User: The target is an extradiol ring-cleavage dioxygenase LigAB LigA subunit domain-containing protein from Bacillaceae, or possibly one domain of it.

Target sequence: MRFKYNLQRDWNLTIERGRKDLSAYEINKLFHAISVNEEVKQRYIENRETVMNEYHLNKQEQRMVVENDFAALTEYGVNGLILMRIKDVHQVPVPDMLKSLKSREL

Starting minibinder sequence: SPSARATFEEVIELFDLLSPRIPPDQVDEFIEIMAELFEEAEAADGEPPGSRAEITAAMRREYREWERRRQ

In silico complex, binder last:
Amino acid sequence: MRFKYNLQRDWNLTIERGRKDLSAYEINKLFHAISVNEEVKQRYIENRETVMNEYHLNKQEQRMVVENDFAALTEYGVNGLILMRIKDVHQVPVPDMLKSLKSREL
Amino acid sequence: SPSARATFEEVIELFDLLSPRIPPDQVDEFIEIMAELFEEAEAADGEPPGSRAEITAAMRREYREWERRRQ
């Protein structure tokens, strides 16, 4: 039974939810669109800055996305499904994503 | 890198870290994505893969157990 391992939760990331005075709406909208619309996905791959501007990501949001800063994106309020879509389109290997998610542990 | 495949333990850890942040109406889609990663990790280890249905059922049980602990 491959799923008998006792799953552990990162409670530090959960506790930091109180810092969600910023909106992840634009990031969520963009990466949802990338997941369901091949034209948007291809345009993003070809020129992501243009597409991020069209979806109204500000400079901070664009930086977190470009840098694959999953810990910062989590603190910003980006949910785990959208984080997986960012990982997929940026071709980030799971070990690198794990390292990024854990970079802000207290 | 196309050669950087996740181990089974890494996929478990990723599932654990991301599950608390999934809205309830998106859980099914999240589980399907994670199940694909589990299948890939099993294939890389040379282990016979579980059926997709078995993998998703196990992951739903883990997610429901997590929800119960949080209230």

All structures and binding effects here are computed predictions, not measurements.

In the binder, Glu13 touches target Leu98 and forms a salt bridge with Lys102. Leu14 sits against target Met84, Val94, Met97 and Leu98, and Arg69 grazes target Leu7. Does the Glu13Ile, Leu14Val, Arg69Asn mutant sacrifice binding strength?

Reply: Yes, predicted strength is sacrificed, so the parent sequence stays. Ile13 and Val14 reach only target Leu98, and Asn69 has no steady contact. The lost salt bridge and the shorter side chain in a hydrophobic patch could both contribute.

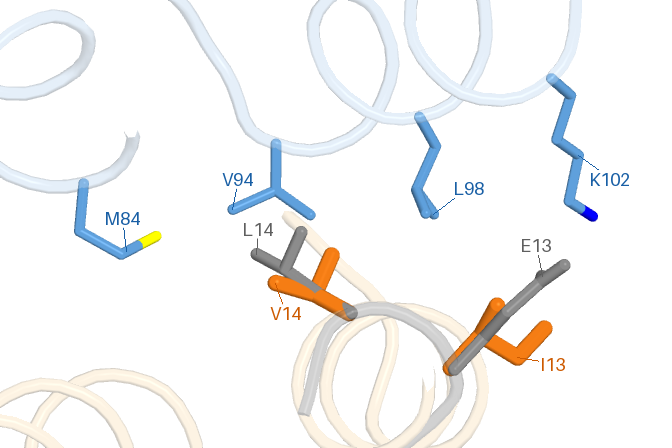
Leu14Val and Glu13Ile near target Met84, Val94, Leu98 and Lys102, with old side chains gray, new ones orange and target residues blue. The close-ups each come from a single predicted structure, whose polar contacts are dashed; the description keeps to bonds found in a majority of the models.

User: Binder Glu47, in a loop, makes no steady target contact. Is Glu47Ala likely to hurt the interaction?

Reply: No, the predicted interaction stays about the same. Ala47 is also clear of the target, and the substitution is not kept.

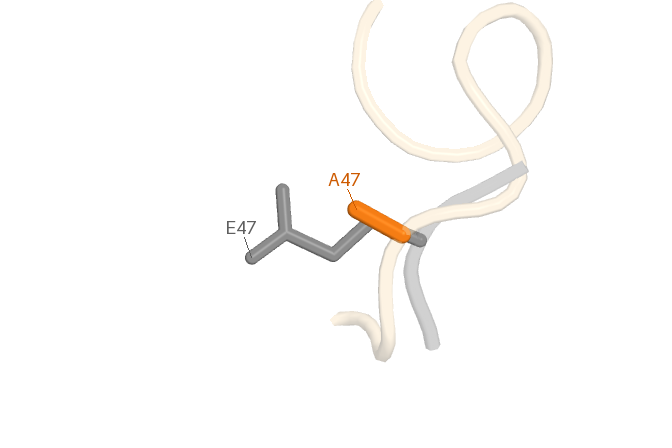
Glu47Ala, with no target residue close enough to draw.

User: Asp16, in the binder's first helix, touches target Leu7. Describe the binding consequence of Asp16Asn.

Reply: Improvement, as predicted. Asn16 keeps that contact, and binder Phe30 gains one with target Leu81. A neutral amide may be easier to place beside a leucine than a charged carboxylate. This mutant becomes the parent sequence.

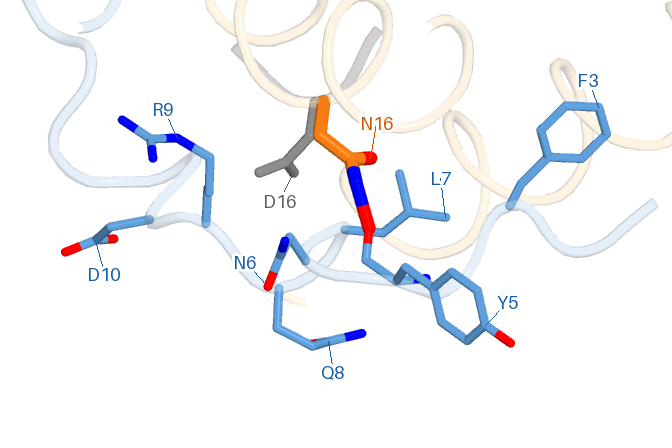
Asp16Asn beside the target stretch from Tyr5 to Asp10, including Leu7.

User: Consider Phe8Glu, at a first-helix position with no steady target contact. Does it raise, lower or preserve binding?

Reply: It roughly preserves predicted binding and is not adopted. Glu8 makes no steady contact either. The binder repositions, its Met34 reaching target Met84 as its Ile12 leaves target Tyr5.

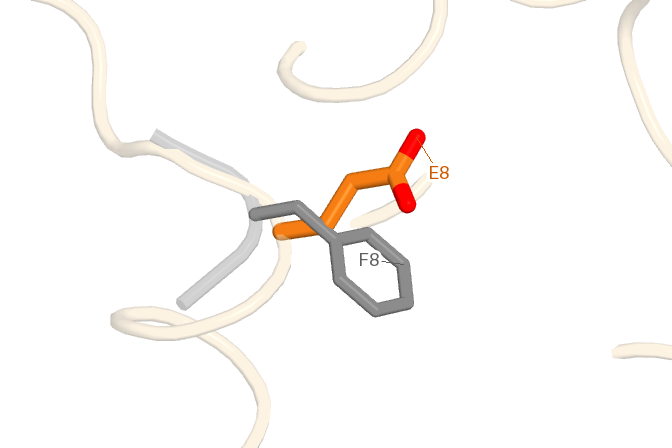
Phe8Glu, with no target residue near enough to show.

User: In the binder's second helix, Phe30 touches target Gly80 and Leu81, Leu37 touches target Val94, and Phe38 touches target Phe3. Do Phe30Tyr, Leu37Ala and Phe38Val render the binder less effective?

Reply: Yes, far less effective in the prediction. Tyr30 only brushes target Leu81, while Ala37 and Val38 lose contact. Thinner hydrophobic packing along this helix is a plausible cause, though no single substitution can be blamed.

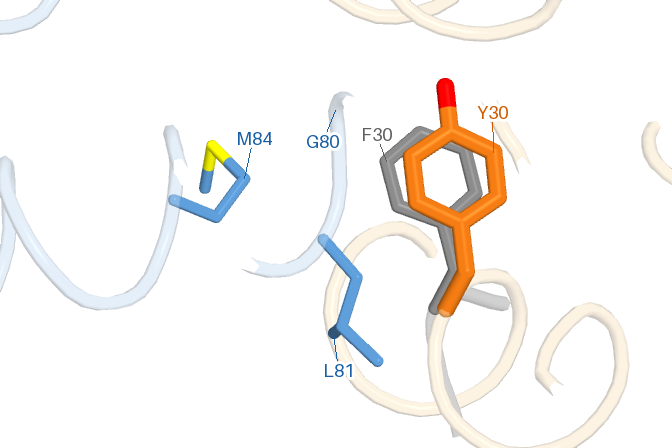
Phe30Tyr with target Gly80, Leu81 and Met84.

User: Binder Leu17 lies against target Leu101 and Lys102, Pro23 against target Asn79, and Leu37 against target Val94. Do Leu17Gly, Pro23Asn and Leu37Asp cost binding strength?

Reply: Yes, the predicted loss is large. The binder shifts, and Gly17 and Asn23 make no steady contact. Asp37 forms a salt bridge with target Lys87 but sits near the like-charged Asp88. Glycine removes a hydrophobic side chain and may also loosen the helix.

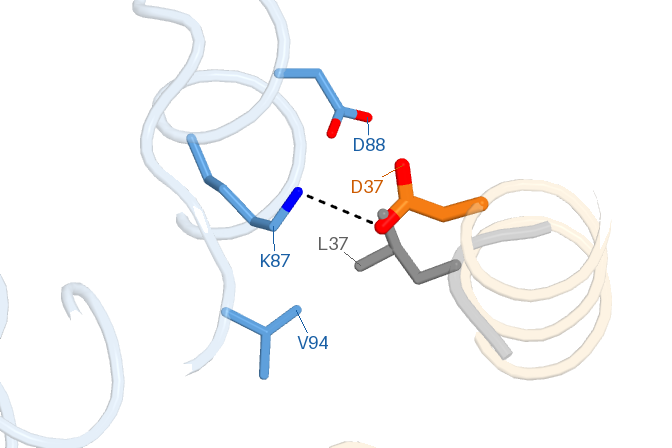
Leu37Asp with target Lys87, Asp88 and Val94.

User: Val27, in the binder's second helix, has no steady target contact. Is Val27Met likely to hurt the interaction?

Reply: Yes, it is predicted to hurt. Met27 also stays off the target, and binder Phe8 gains a contact with target Arg2. The contacts don't explain the decline.

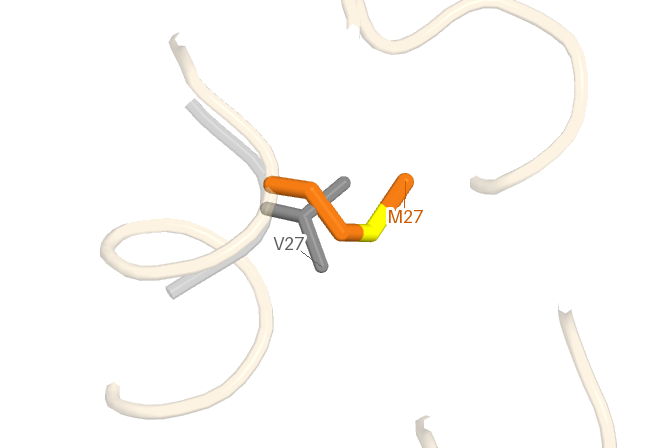
Val27Met, with no target residue within drawing range.

User: Binder Glu10 touches target Leu98, Ile22 rests on target Gly80 and Leu81, and Leu37 meets target Val94. What do Glu10Gln, Ile22Asn and Leu37Lys do to binding?

Reply: Decline, and the predicted drop is steep. The binder moves, with Gln10 still on target Leu98, Asn22 out of contact and Lys37 pairing with target Asp88. The new salt bridge apparently cannot offset two lost hydrophobic contacts.

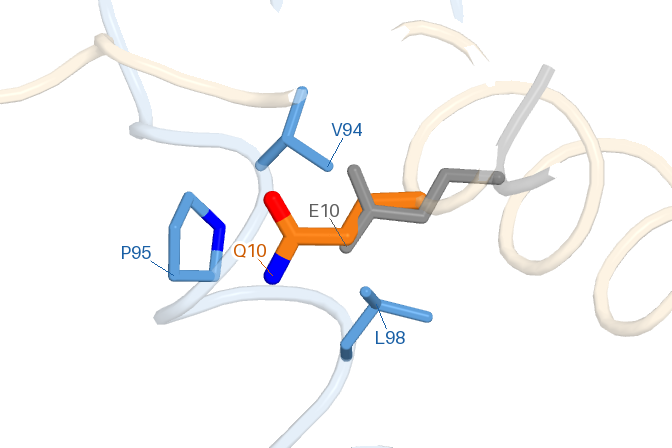
Glu10Gln with target Val94, Pro95 and Leu98.

User: Consider Ile12Val, Leu14Tyr and Ile33Tyr. Binder Ile12 touches target Tyr5, Leu14 occupies the patch around target Val94, and Ile33 touches target Met84. Does binding rise, fall or hold?

Reply: Predicted binding falls sharply. Val12 loses contact, Tyr14 keeps the patch and adds target Lys87, and Tyr33 hydrogen-bonds to target Lys87 and Asp88. However, the binder shifts, and its Leu18 leaves target Gly80 and Leu101. The bulky rings may displace packing that matters more than the new bonds.

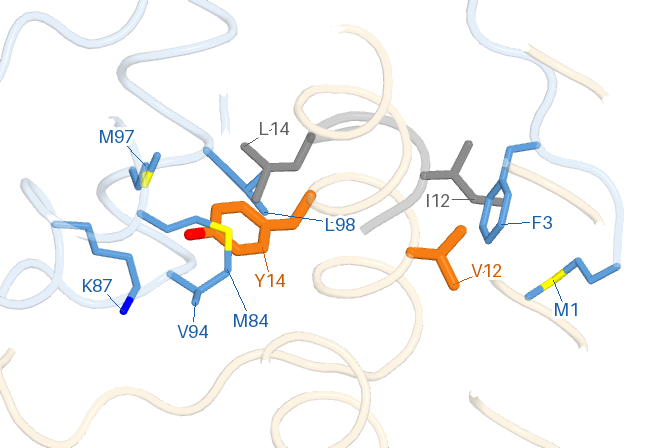
Leu14Tyr and Ile12Val with target Phe3, Met84, Lys87, Val94, Met97 and Leu98.

User: Binder Pro20, Phe38 and Trp66 touch target Thr14, Phe3 and Trp11, respectively. Do Pro20Tyr, Phe38Tyr and Trp66Lys make the binder less effective?

Reply: No, it is predicted to be about equally effective, and the parent sequence stays. In a shifted arrangement, Tyr20 grazes target Asn79 and Gly80, while Tyr38 and Lys66 make no steady contact. These contacts with the target's N-terminal region appear dispensable.

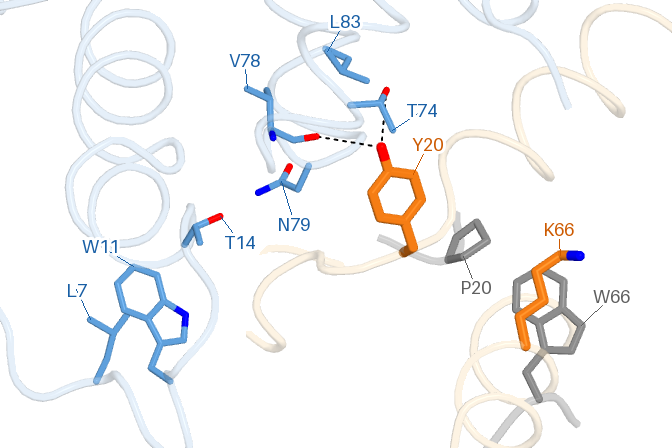
Pro20Tyr and Trp66Lys with target Leu7, Trp11, Thr14 and Asn79.

User: Arg21, in a binder loop, touches target Thr74 and Asn79 and hydrogen-bonds to the Thr74 backbone. Does Arg21His sacrifice binding strength?

Reply: Yes, predicted strength drops. His21 still touches target Thr74, hydrogen-bonds to target Arg17 and makes a backbone-to-backbone hydrogen bond with target Gly80. It loses arginine's bond to Thr74 and contact with Asn79, and binder Phe30 leaves target Leu81. With the neighboring residues unchanged, that seems a poor trade.

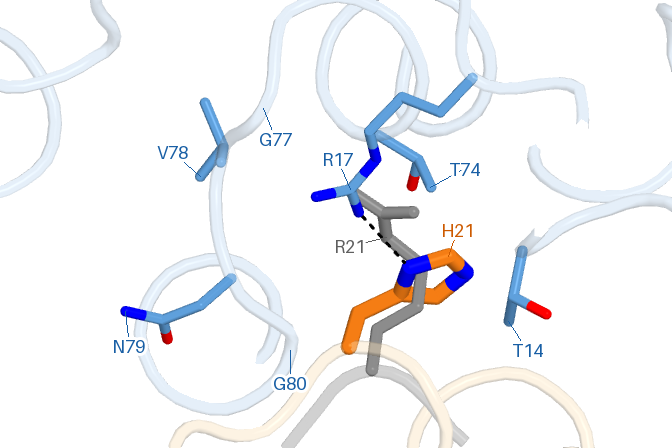
Arg21His with target Arg17, Thr74, Asn79 and Gly80.

User: Binder Glu10 touches target Leu98. Is Glu10Gln alone likely to hurt the interaction?

Reply: No, the predicted interaction is about the same, so the substitution is not kept. Gln10 retains target Leu98 and adds Pro95. The charge seems unimportant, which points to Ile22Asn or Leu37Lys in the earlier mutant containing Gln10.

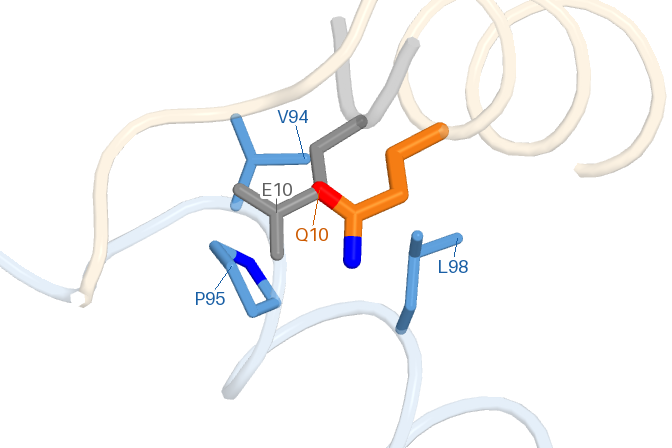
Glu10Gln alone, beside target Val94, Pro95 and Leu98.

User: Binder Glu10 touches target Leu98, Arg21 holds target Thr74 and Asn79, and Ile22 rests on target Gly80 and Leu81. What verdict describes binding with Glu10Gln, Arg21His and Ile22Thr together?

Reply: Improvement, by prediction, making this mutant the parent sequence. Gln10 keeps target Leu98, His21 touches target Thr74 and bonds backbone to backbone with Gly80, and Thr22 only skims target Gly80 and Leu81. The binder resettles, bringing its Phe30 and Met34 onto target Met84. Since Gln10 alone is neutral and His21 alone is unfavorable, the smaller Thr22 may permit this fit, but it is not tested alone.

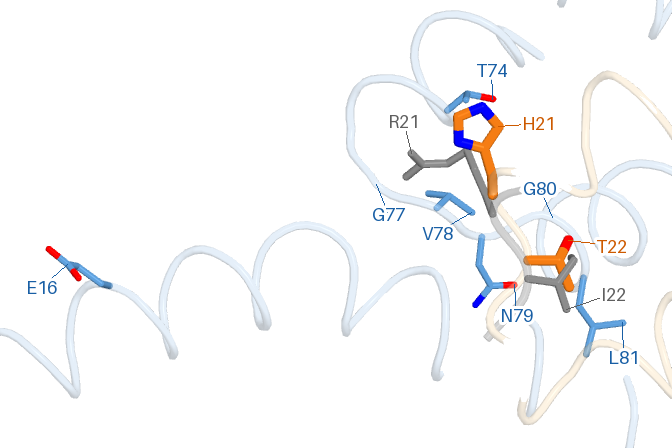
Arg21His and Ile22Thr with target Thr74, Asn79, Gly80 and Leu81.

User: Consider Ala4Phe, Leu18Met and Glu29Asp. Binder Ala4 touches target Pro93, and Leu18 contacts target Met84, Met97 and Leu101. Glu29 touches target Leu81 and forms a salt bridge with Arg85. Is binding raised, lowered or preserved?

Reply: It is greatly lowered in the prediction. The binder shifts, Phe4 loses contact, and Met18 adds target Gly80 and Leu83. The shorter Asp29 loses the salt bridge and lies by target Leu7 and the like-charged Asp10. That exchange may contribute, as may the loss of binder His21's backbone bond.

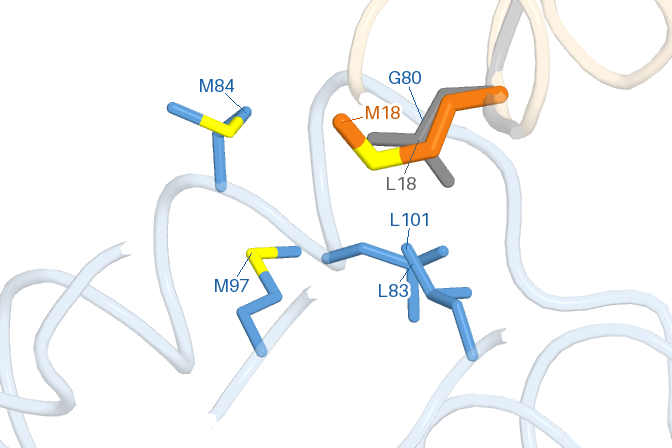
Leu18Met with target Gly80, Leu83, Met84, Met97 and Leu101.

User: Binder Ala6 touches target Val94, Glu13 touches target Leu98 and pairs with Lys102, and Leu17 meets target Leu101 and Lys102. Do Ala6Met, Glu13Leu and Leu17Val render the binder less effective?

Reply: Yes, much less effective, as modelled. The binder moves and Met6 makes no steady contact. Leu13 keeps only target Leu98, and Val17 only target Leu101. Losing both holds on target Lys102 is a likely contributor.

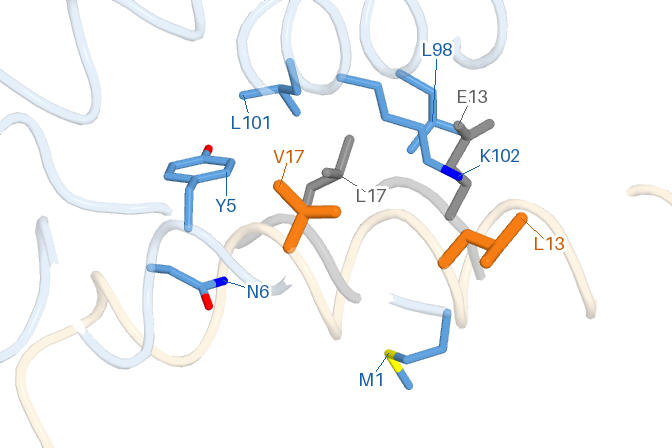
Leu17Val and Glu13Leu with target Leu98, Leu101 and Lys102.

User: Binder Glu13 pairs with target Lys102, His21 engages target Thr74 and Gly80, and Pro23 touches target Asn79. Do Glu13Leu, His21Glu and Pro23His give up binding strength?

Reply: Yes, predicted strength falls a long way. No reliable bound arrangement emerges, so new contacts cannot be read. Leucine cannot form the salt bridge, and replacing proline may loosen the loop, but the cause remains uncertain.

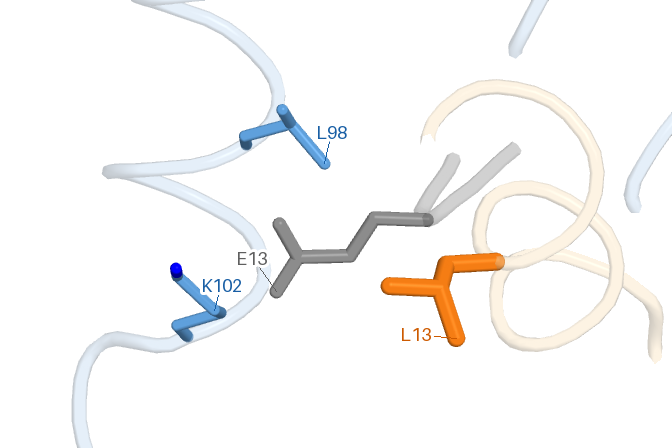
Glu13Leu overlaid on the parent sequence's bound arrangement, with target Leu98 and Lys102.

User: Binder Ala4 touches target Pro93, Leu18 contacts target Met84, Met97 and Leu101, and Ile33 meets target Met84. Are Ala4Met, Leu18Gln and Ile33Met likely to hurt the interaction?

Reply: Yes, they are predicted to hurt it badly. The binder shifts, though Met4 and Met33 keep their partners. Gln18 touches target Leu83 and Leu101 but loses both methionines. A polar amide probably suits this hydrophobic surface poorly, although its effect is not isolated.

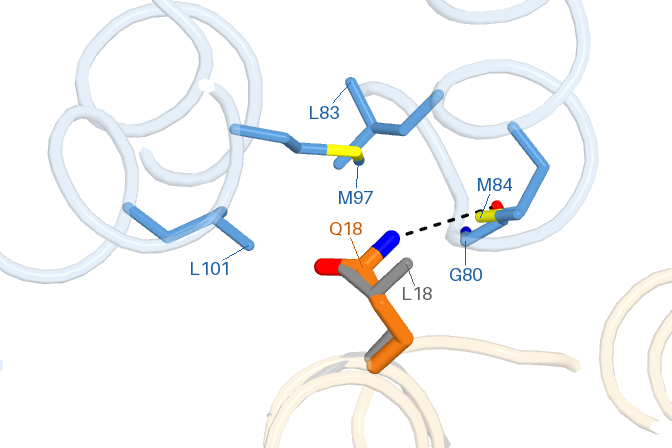
Leu18Gln with target Leu83, Met84, Met97 and Leu101.

User: Binder Ala4 touches target Pro93. Describe the binding consequence of Ala4Arg.

Reply: None, or nearly none, in the prediction, so it is not kept. Arg4 still touches target Pro93 as the binder shifts. This position evidently tolerates a long side chain, so size here is unlikely to explain the losses in the Phe4 and Met4 mutants.

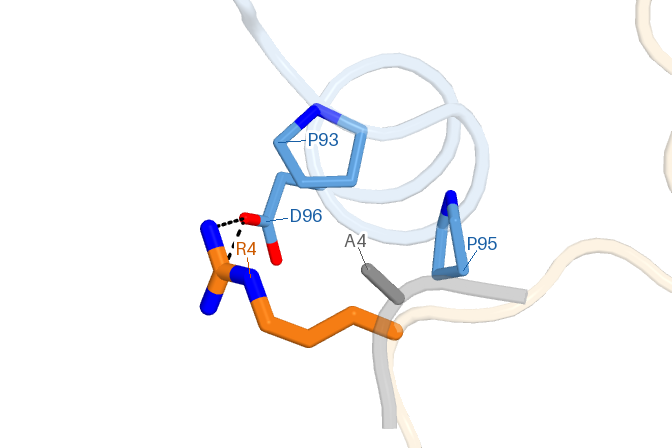
Ala4Arg with target Pro93, Pro95 and Asp96.

User: Which design is best overall, and what does this target want from a binder?

Reply: The best carries Glu10Gln, Asp16Asn, Arg21His and Ile22Thr. Its predicted binding is far better than the starting design's, and its interface is modelled with confidence.

Final sequence: SPSARATFEQVIELFNLLSPHTPPDQVDEFIEIMAELFEEAEAADGEPPGSRAEITAAMRREYREWERRRQ

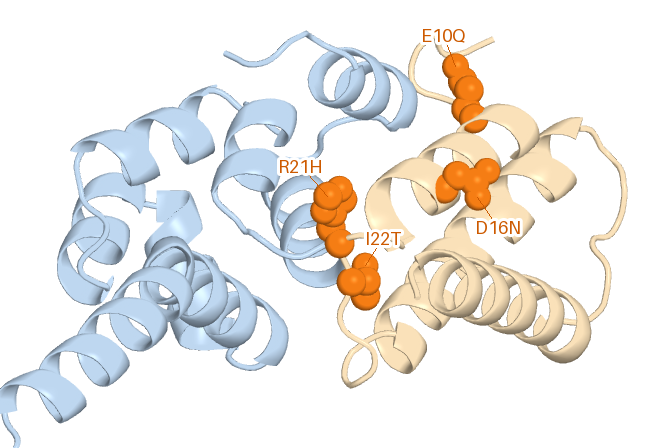
The final complex, with the target pale blue, the binder pale orange and side chains that differ from the start as orange spheres.

The predictions favor a hydrophobic core of binder Leu14, Leu17 and Leu18 against target Met84, Val94, Met97, Leu98 and Leu101, with binder Phe30, Ile33 and Met34 closing around target Met84. On either side, they favor glutamates at binder positions 13 and 29, reaching target Lys102 and Arg85. Most of this evidence comes from combined substitutions, so individual contributions are uncertain.

The predictions also favor neutral Asn16 in the binder, and His21 when accompanied by Thr22 and Gln10, with Pro23 retained against target Asn79. Binder positions 4, 8, 10 and 47 each tolerate a change of charge.

They disfavor mutants that shrink the core leucines or put bulky or polar side chains in their place, remove either salt bridge, or trade binder Leu37 for alanine or a charged residue. New polar bonds to target Lys87 or Asp88 accompany large predicted losses each time, so the predictions favor keeping the hydrophobic fit intact over reaching for those residues.